Side-chain substitutions in a minibinder designed against CysQ

The target was the bacterial 3'(2'),5'-bisphosphate nucleotidase CysQ.

Target sequence: MNLKKTLADVRGIAVEAGAAIMEVYRRDEKLSTETKADDSPLTEADLAANRIVVARLQELTPGIPILAEESDLPDWTQRKHWSECWVVDPLDGTREFLKQNDEFTVNIALVRDHKPVLGVVYAPALQRWYYAARHEGAWRQDGKKTPIKLTAHPPEPGRPLKVVGSRSHNTPEFDEFVGRLGETETVVMGSSLKLCLVADGTADLYPRLGPTSEWDTCAAQAVVEQAGAQVLNFETGEPLSYNARESIINPHFIVCTESDPGWFK

Starting binder sequence: MEELIKRLRALTEESKKASPEEKIKISRQIVQVIIEIIKKMDDDEVDNILKKIIRELLKDAPERFKQFYKAILRSL

The two are predicted to dock like this:
């Protein structure tokens, strides 16, 4: 498989899925009530994007199985033998979608030997791409502008640490951890874009001290890692792995450019 | 906000006692109240209340609404 060519094709798939989401997102809801199977444009957008991504990936790579949030999860006795799989979250950022703040994403990743080797994170309302593949680097593109190659670097000395956090209240666990870091300032964002902010230098750190699913982080982890940053299990200090266990629930994690052994207790 | 949470709790209790046909009508109202709560506030206390209520709803909800409840629960 040529990952450079595959990355370009997956970006096109993300654009298609994003367009379907935006059709729902922009629609006047007064005209589309009562006749829908679920009564929510959220569910309509999510399912439409999922159908597009799944169909296009099956067409692109018929022999590669797909783990998608909105599809049935294949039995572990089958999944544990997969050397490759697609990991898909067709619409991440339910709260962002409902609040109409534009910060929701399409997430498509290729996993090889339990590690993300390719990822696309696309925010269709923002017209913002983050994409990466092994040996191809990590990139951000805004609209039709020239893509920028991402190279993570350590936090700037003498300035408050930029920590990604919630738009509202953070958990007591989050506040306790951040309180141990010295001087900090909060950077707010929704969805898988939170991981990408560390990759592009907007933030220094993102502690996620609560559960997530593998499809919430997989594509963004490809971007983070190819930028030279890390997505680490908060208990062990090891990178997150994918389809390595029966559960698709991630441990708590931290996204960082440089790790500190004191974090992993 | 307290009025919305109070209404959500009342609808949830009403749904538990409702016929299958009535549950569908009540579930539409529940969905709208949940969306309204989410649009108005990001608050850990509110999110924890919603999580508890949605877990209860999933035990008895009509199948056609379970996908929405699961999506919201994952976002909280």
């Amino acid at each position: 498989m040529n990952l450079k060519k595959t990355l370009a094709d997956v970006r096109g798939i993300a654009v298609e899925a994003g367009a379907a989401i935006m059709e729902v997102y922009r629609r006047d809801e007064k005209l589309s009530t009562e006749t829908k199977a679920d009564d929510s444009p959220l569910t309509e957008a999510d399912l439409a994007a999922n159908r597009i991504v799944v169909a296009r990936l099956q067409e692109l790579t018929p022999g590669i199985p797909i783990l998608a949030e909105e599809s049935d999860l294949p039995d572990w006795t089958q999944r544990k033998h997969w050397s490759e799989c697609w990991v898909v979250d067709p619409l991440d950022g339910t709260r962002e979608f409902l609040k109409q703040n534009d910060e929701f994403t399409v997430n498509i990743a290729l996993v090889r030997d339990h590690k993300p080797v390719l990822g696309v994170v696309y925010a269709p309302a923002l017209q913002r791409w983050y994409y990466a593949a092994r040996h191809e680097g990590a990139w951000r593109q805004d609209g039709k502008k020239t893509p920028i190659k991402l190279t993570a670097h350590p936090p700037e000395p003498g300035r408050p640490l930029k920590v990604v956090g919630s738009r509202s209240h953070n958990t007591p666990e989050f506040d306790e951890f951040v309180g141990r870091l010295g001087e900090t300032e909060t950077v707010v964002m929704g969805s898988s874009l939170k991981l990408c902010l560390v990759a592009d230098g907007t933030a220094d750190l993102y502690p996620r001290l609560g559960p997530t699913s593998e499809w919430d982080t997989c594509a963004a982890q490809a971007v983070v890692e190819q930028a030279g940053a890390q997505v680490l299990n908060f208990e062990t200090g090891e990178p997150l792995s994918y389809n390595a266990r029966e559960s698709i629930i991630n441990p708590h994690f931290i996204v960082c450019t440089e790790s500190d052994p004191g974090w992993f207790k | 906000m307290e009025e919305l949470i109070k209404r959500l709790r009342a609808l949830t209790e009403e749904s538990k006692k409702a016929s299958p046909e009535e549950k569908i009508k009540i579930s539409r109202q529940i969905v709208q109240v949940i969306i309204e709560i989410i649009k108005k506030m990001d608050d850990d206390e509110v999110d924890n209340i919603l999580k508890k209520i949605i877990r209860e709803l999933l035990k008895d909800a009509p199948e056609r609404f379970k996908q929405f409840y699961k999506a919201i629960l994952r976002s909280l």

All structures and outcomes here were predicted computationally, and none was tested in the laboratory.

Variant 1. The binder substitution Ile35→Met replaced a helix 2 residue resting against the target's Leu98. Predicted binding was reduced, so the starting design remained the current lead. Methionine still reached Leu98, but the binder shifted and its Ile38 gained a backbone hydrogen bond to target Arg95. The stiffer, branched isoleucine may have seated the helix better.

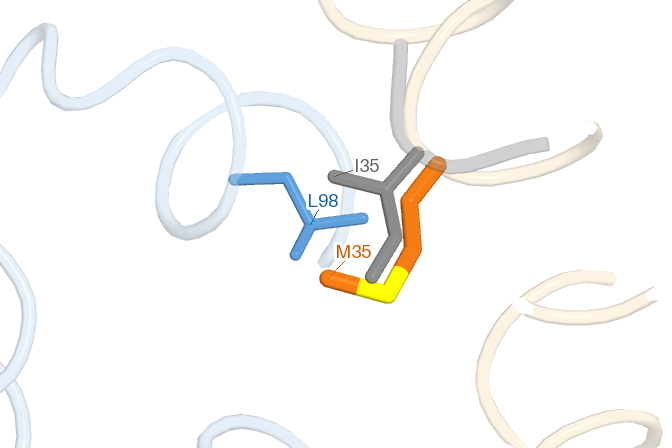
Ile35→Met beside target Leu98, with the old side chain gray, the new one orange and the target blue. Each close-up shows one of several predicted models, with close polar atoms joined by dashes; the text follows the consensus of the predictions, so the two can differ.

Variant 2. Asp44→Arg changed a helix 3 residue that only grazed target Thr171. This was predicted to improve binding and became the current lead. Arginine lay against target Pro172, its length probably bridging a gap that aspartate could not.

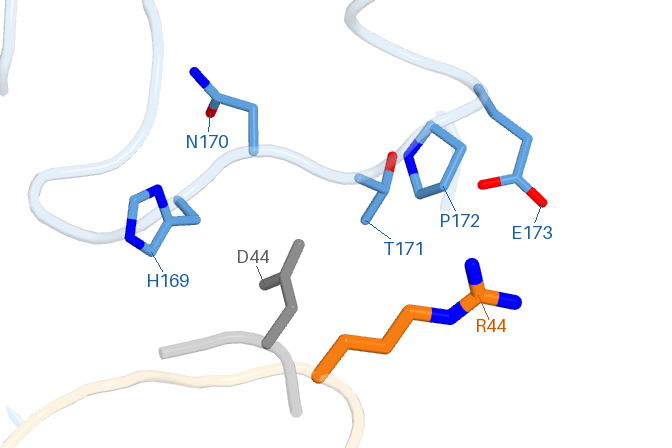
Asp44→Arg with target residues His169 through Glu173.

Variant 3. Lys39→Tyr altered a helix 2 contact with target Leu98. The variant was a poorer predicted binder and was set aside. Tyrosine met target Lys99 instead, and new contacts elsewhere apparently did not make up for losing lysine's packing against the hydrophobic leucine.

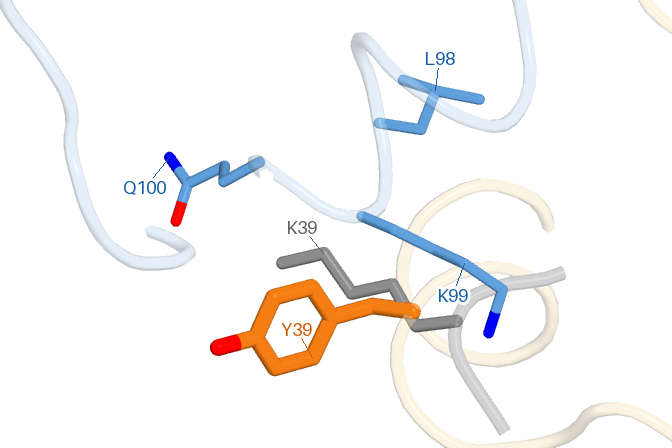
Lys39→Tyr near target Leu98, Lys99 and Gln100.

Variant 4. Ile72→Lys, in helix 4, replaced a side chain lightly touching target Leu42, Thr94 and Leu98. Predicted binding was greatly reduced, and isoleucine stayed. The binder could not be placed reliably, perhaps because burying a charge in these largely nonpolar surroundings was costly.

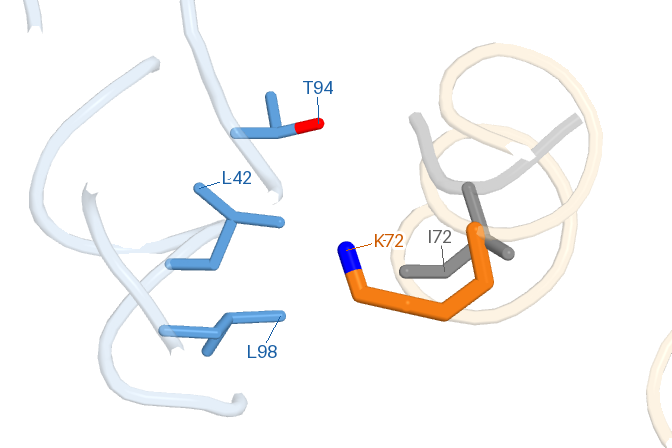
Ile72→Lys with target Leu42, Thr94 and Leu98.

Variant 5. Asp42→Leu exchanged a loop residue that formed salt bridges with target Arg95 and Lys99 and touched Ser168. It was predicted to be strongly deleterious and was dropped. No dependable binding arrangement emerged, plausibly because leucine could not pair with either positive charge.

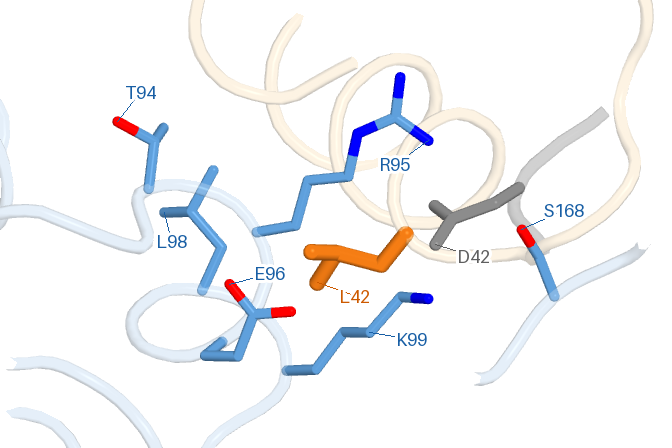
Asp42→Leu, overlaid on the earlier design's pose, near target Arg95, Lys99 and Ser168.

Variant 6. Ser75→Tyr enlarged a residue in the binder's terminal loop that sat against target Thr94. This was predicted to impair binding severely, so serine was retained. The binder's placement became uncertain, suggesting too little room for an aromatic ring.

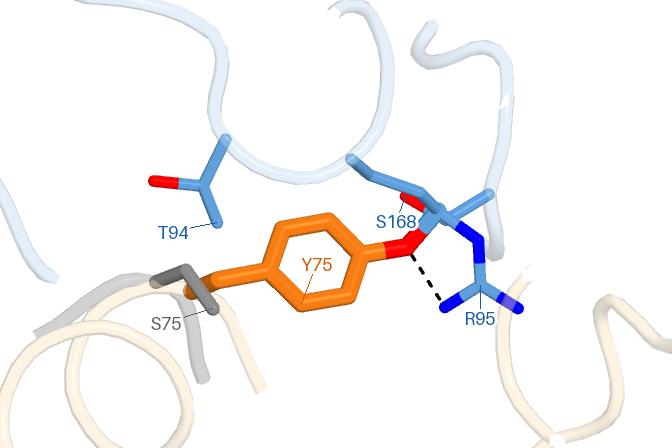
Ser75→Tyr beside target Thr94, Arg95 and Ser168.

Variant 7. Ala71→Leu extended a helix 4 residue that scarcely reached target Leu42 and Thr94. The result was a better predicted binder and took over as the current lead. Leucine packed against target Leu42 and Asp46, while binder Gln67 gained contact with target Leu47. The larger hydrophobic side chain probably filled space that alanine had left empty.

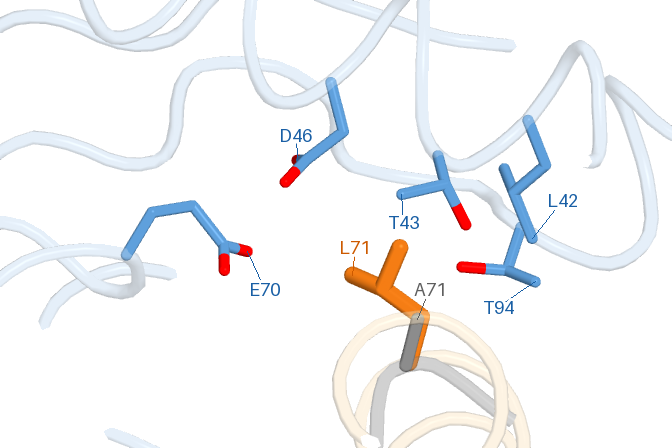
Ala71→Leu among target Leu42, Asp46 and Thr94.

Variant 8. Phe65→Asn removed a helix 4 ring that just brushed target Asp38. Predicted binding was essentially unchanged, and the current lead stood. Asparagine made no persistent target contact, so this position seemed to contribute little.

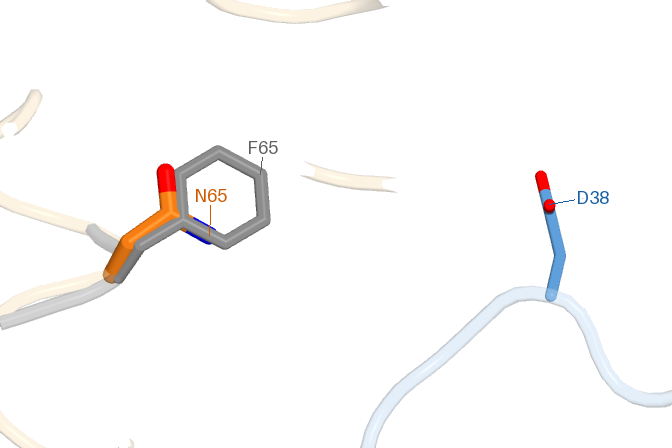
Phe65→Asn near target Asp38.

Variant 9. Arg28→Tyr, Ile35→Phe and Arg74→Lys were made together. In helix 2, Arg28 had formed a salt bridge with target Asp38 and Ile35 had touched target Leu98; in helix 4, Arg74 had paired with target Glu69 and Glu70. The combination was a much poorer predicted binder and was discarded. Tyr28 traded the salt bridge for a hydrogen bond to the backbone of target Ala37, and binder Arg64 lost its packing against Asp38. Phe35 stayed on Leu98, while Lys74 paired with target Glu69, Asp89 and Asp216. Losing hold of Asp38 may have mattered, but this variant alone could not separate the three effects.

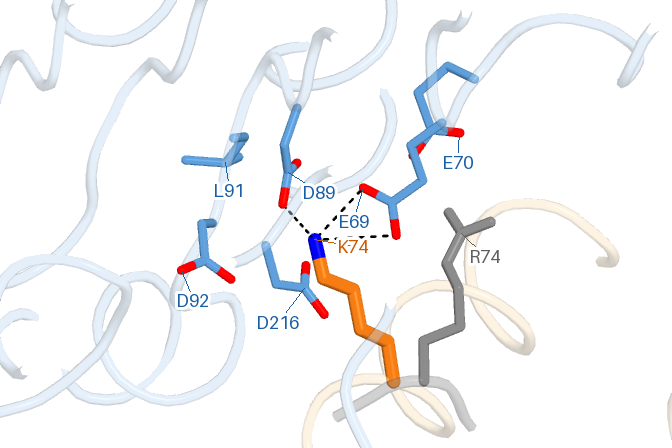
Arg74→Lys within the triple substitution, with target Glu69, Glu70, Asp89 and Asp216.

Variant 10. Arg74→Lys alone changed the partner of target Glu69 and Glu70. It was predicted to be neutral and was not adopted. Lysine kept only the Glu69 contacts, which apparently sufficed. The preceding loss therefore more likely came from Tyr28, Phe35 or the combination.

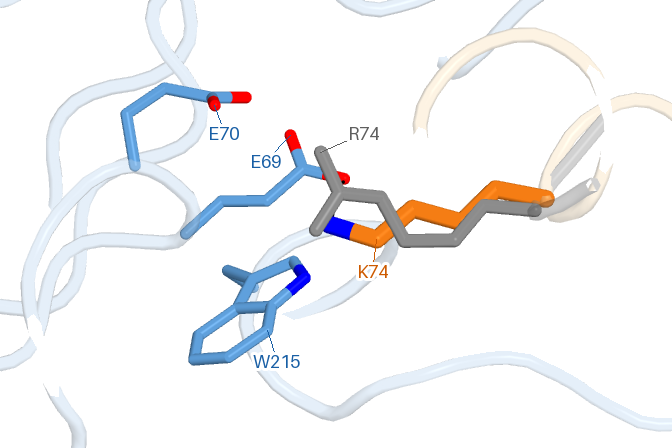
Arg74→Lys with target Glu69, Glu70 and Trp215.

Variant 11. Ile38→Val shortened a helix 2 side chain lying against target Arg95 and Leu98. Predicted binding was about the same, and isoleucine was kept. Valine, also branched and hydrophobic, preserved both contacts, suggesting that the extra carbon was dispensable.

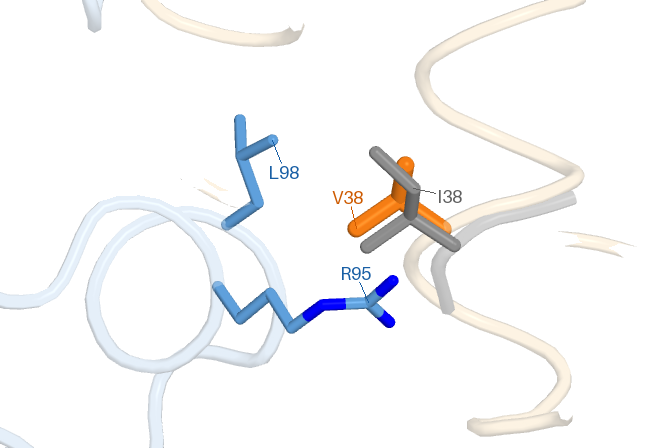
Ile38→Val beside target Arg95 and Leu98.

Variant 12. Ser75→Asn put an amide at the loop position touching target Thr94. It was predicted to impair binding and was not carried forward. Asparagine kept that contact and added a hydrogen bond to Thr94, while binder Asp42 gained one to the backbone of target Ser168. These gains did not explain the outcome, although both replacements of Ser75 were consistent with a preference for a small residue.

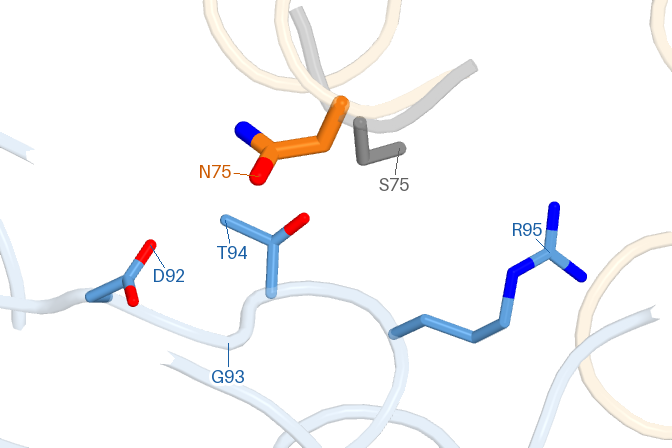
Ser75→Asn with target residues Asp92 through Arg95.

Variant 13. Met41→Ser, Gln67→His and Leu76→Gln were combined. Loop residue Met41 had made a backbone hydrogen bond to target Arg95, which the binder's terminal Leu76 only skimmed. In helix 4, Gln67 had touched the target's Thr43 and Leu47 and hydrogen-bonded to its Asp46 and Glu70. The set was predicted to be beneficial, and all three entered the current lead. Ser41 hardly reached target Lys99, His67 kept glutamine's contacts and added packing against Glu70, and Gln76 touched and hydrogen-bonded to target Arg208. Binder Ile38 and Ser75 gained contacts with target Lys99 and Arg95 respectively, while binder Asp42 lost its Arg95 salt bridge. A polar partner for Arg208 or the ring's extra packing may have helped, but no substitution was tested separately.

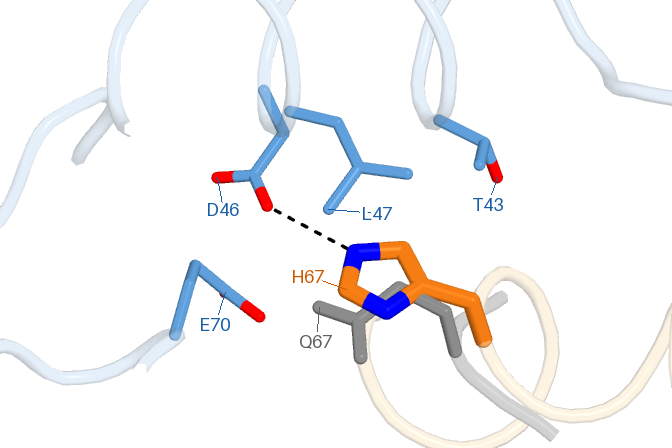
Gln67→His among target Thr43, Asp46, Leu47 and Glu70.

Variant 14. Arg64→Pro replaced a helix 4 residue that lay against target Asp38 and formed a salt bridge with it. The substitution was predicted to be neutral and was left out. Proline still touched Asp38, and binder Phe65 now packed there too, possibly offsetting the lost charge pair.

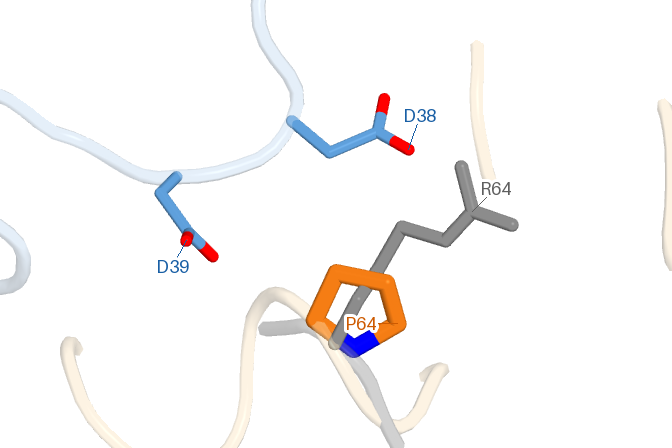
Arg64→Pro near target Asp38 and Asp39.

Variant 15. Ile38→Tyr introduced a ring where isoleucine contacted target Arg95, Leu98 and Lys99. Predicted binding was sharply reduced, and the current lead held. Tyrosine touched Arg95 and made a backbone hydrogen bond to Lys99, but both it and binder Lys39 lost Leu98. Binder Ser75 also left Arg95, and binder Gln76 lost its hydrogen bond to target Arg208. Since valine had been tolerated, the ring's bulk probably disturbed the fit.

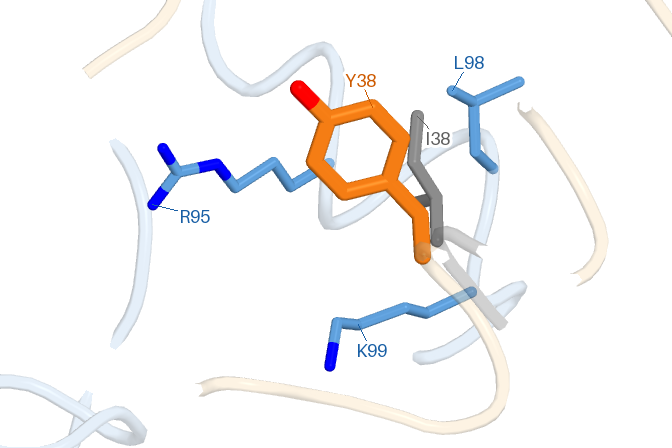
Ile38→Tyr with target Arg95, Leu98 and Lys99.

The best design overall was variant 13, a far better predicted binder than the start. It carried Met41→Ser, Asp44→Arg, Gln67→His, Ala71→Leu and Leu76→Gln, and its interface was modelled with confidence.

Final binder sequence: MEELIKRLRALTEESKKASPEEKIKISRQIVQVIIEIIKKSDDREVDNILKKIIRELLKDAPERFKHFYKLILRSQ

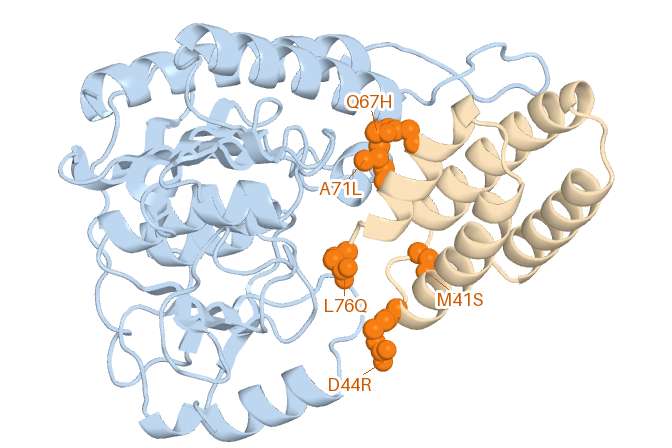
The final complex, with the target pale blue, the binder pale orange and side chains that differ from the start as orange spheres.

Against CysQ, the predictions favored an aliphatic center: binder Ile35 and isoleucine or valine at 38 against target Leu98, supported by binder Lys39, and binder Leu71 against target Leu42, with Ile72 beside it. Around this they favored complementary charges, with binder Asp42 and Asp47 facing target Lys99 and Arg95, binder Arg28 facing target Asp38, and arginine or lysine at 74 facing target Glu69. Binder Phe68 also covered target Leu42, although it, Asp47 and Arg28 were never varied alone. Arginine was preferred at binder position 44, and Ser41, His67 and Gln76 were favored as a set. The predictions disfavored methionine at 35, tyrosine at 38 or 39, leucine at 42, lysine at 72 and enlarging Ser75, even when a replacement added hydrogen bonds.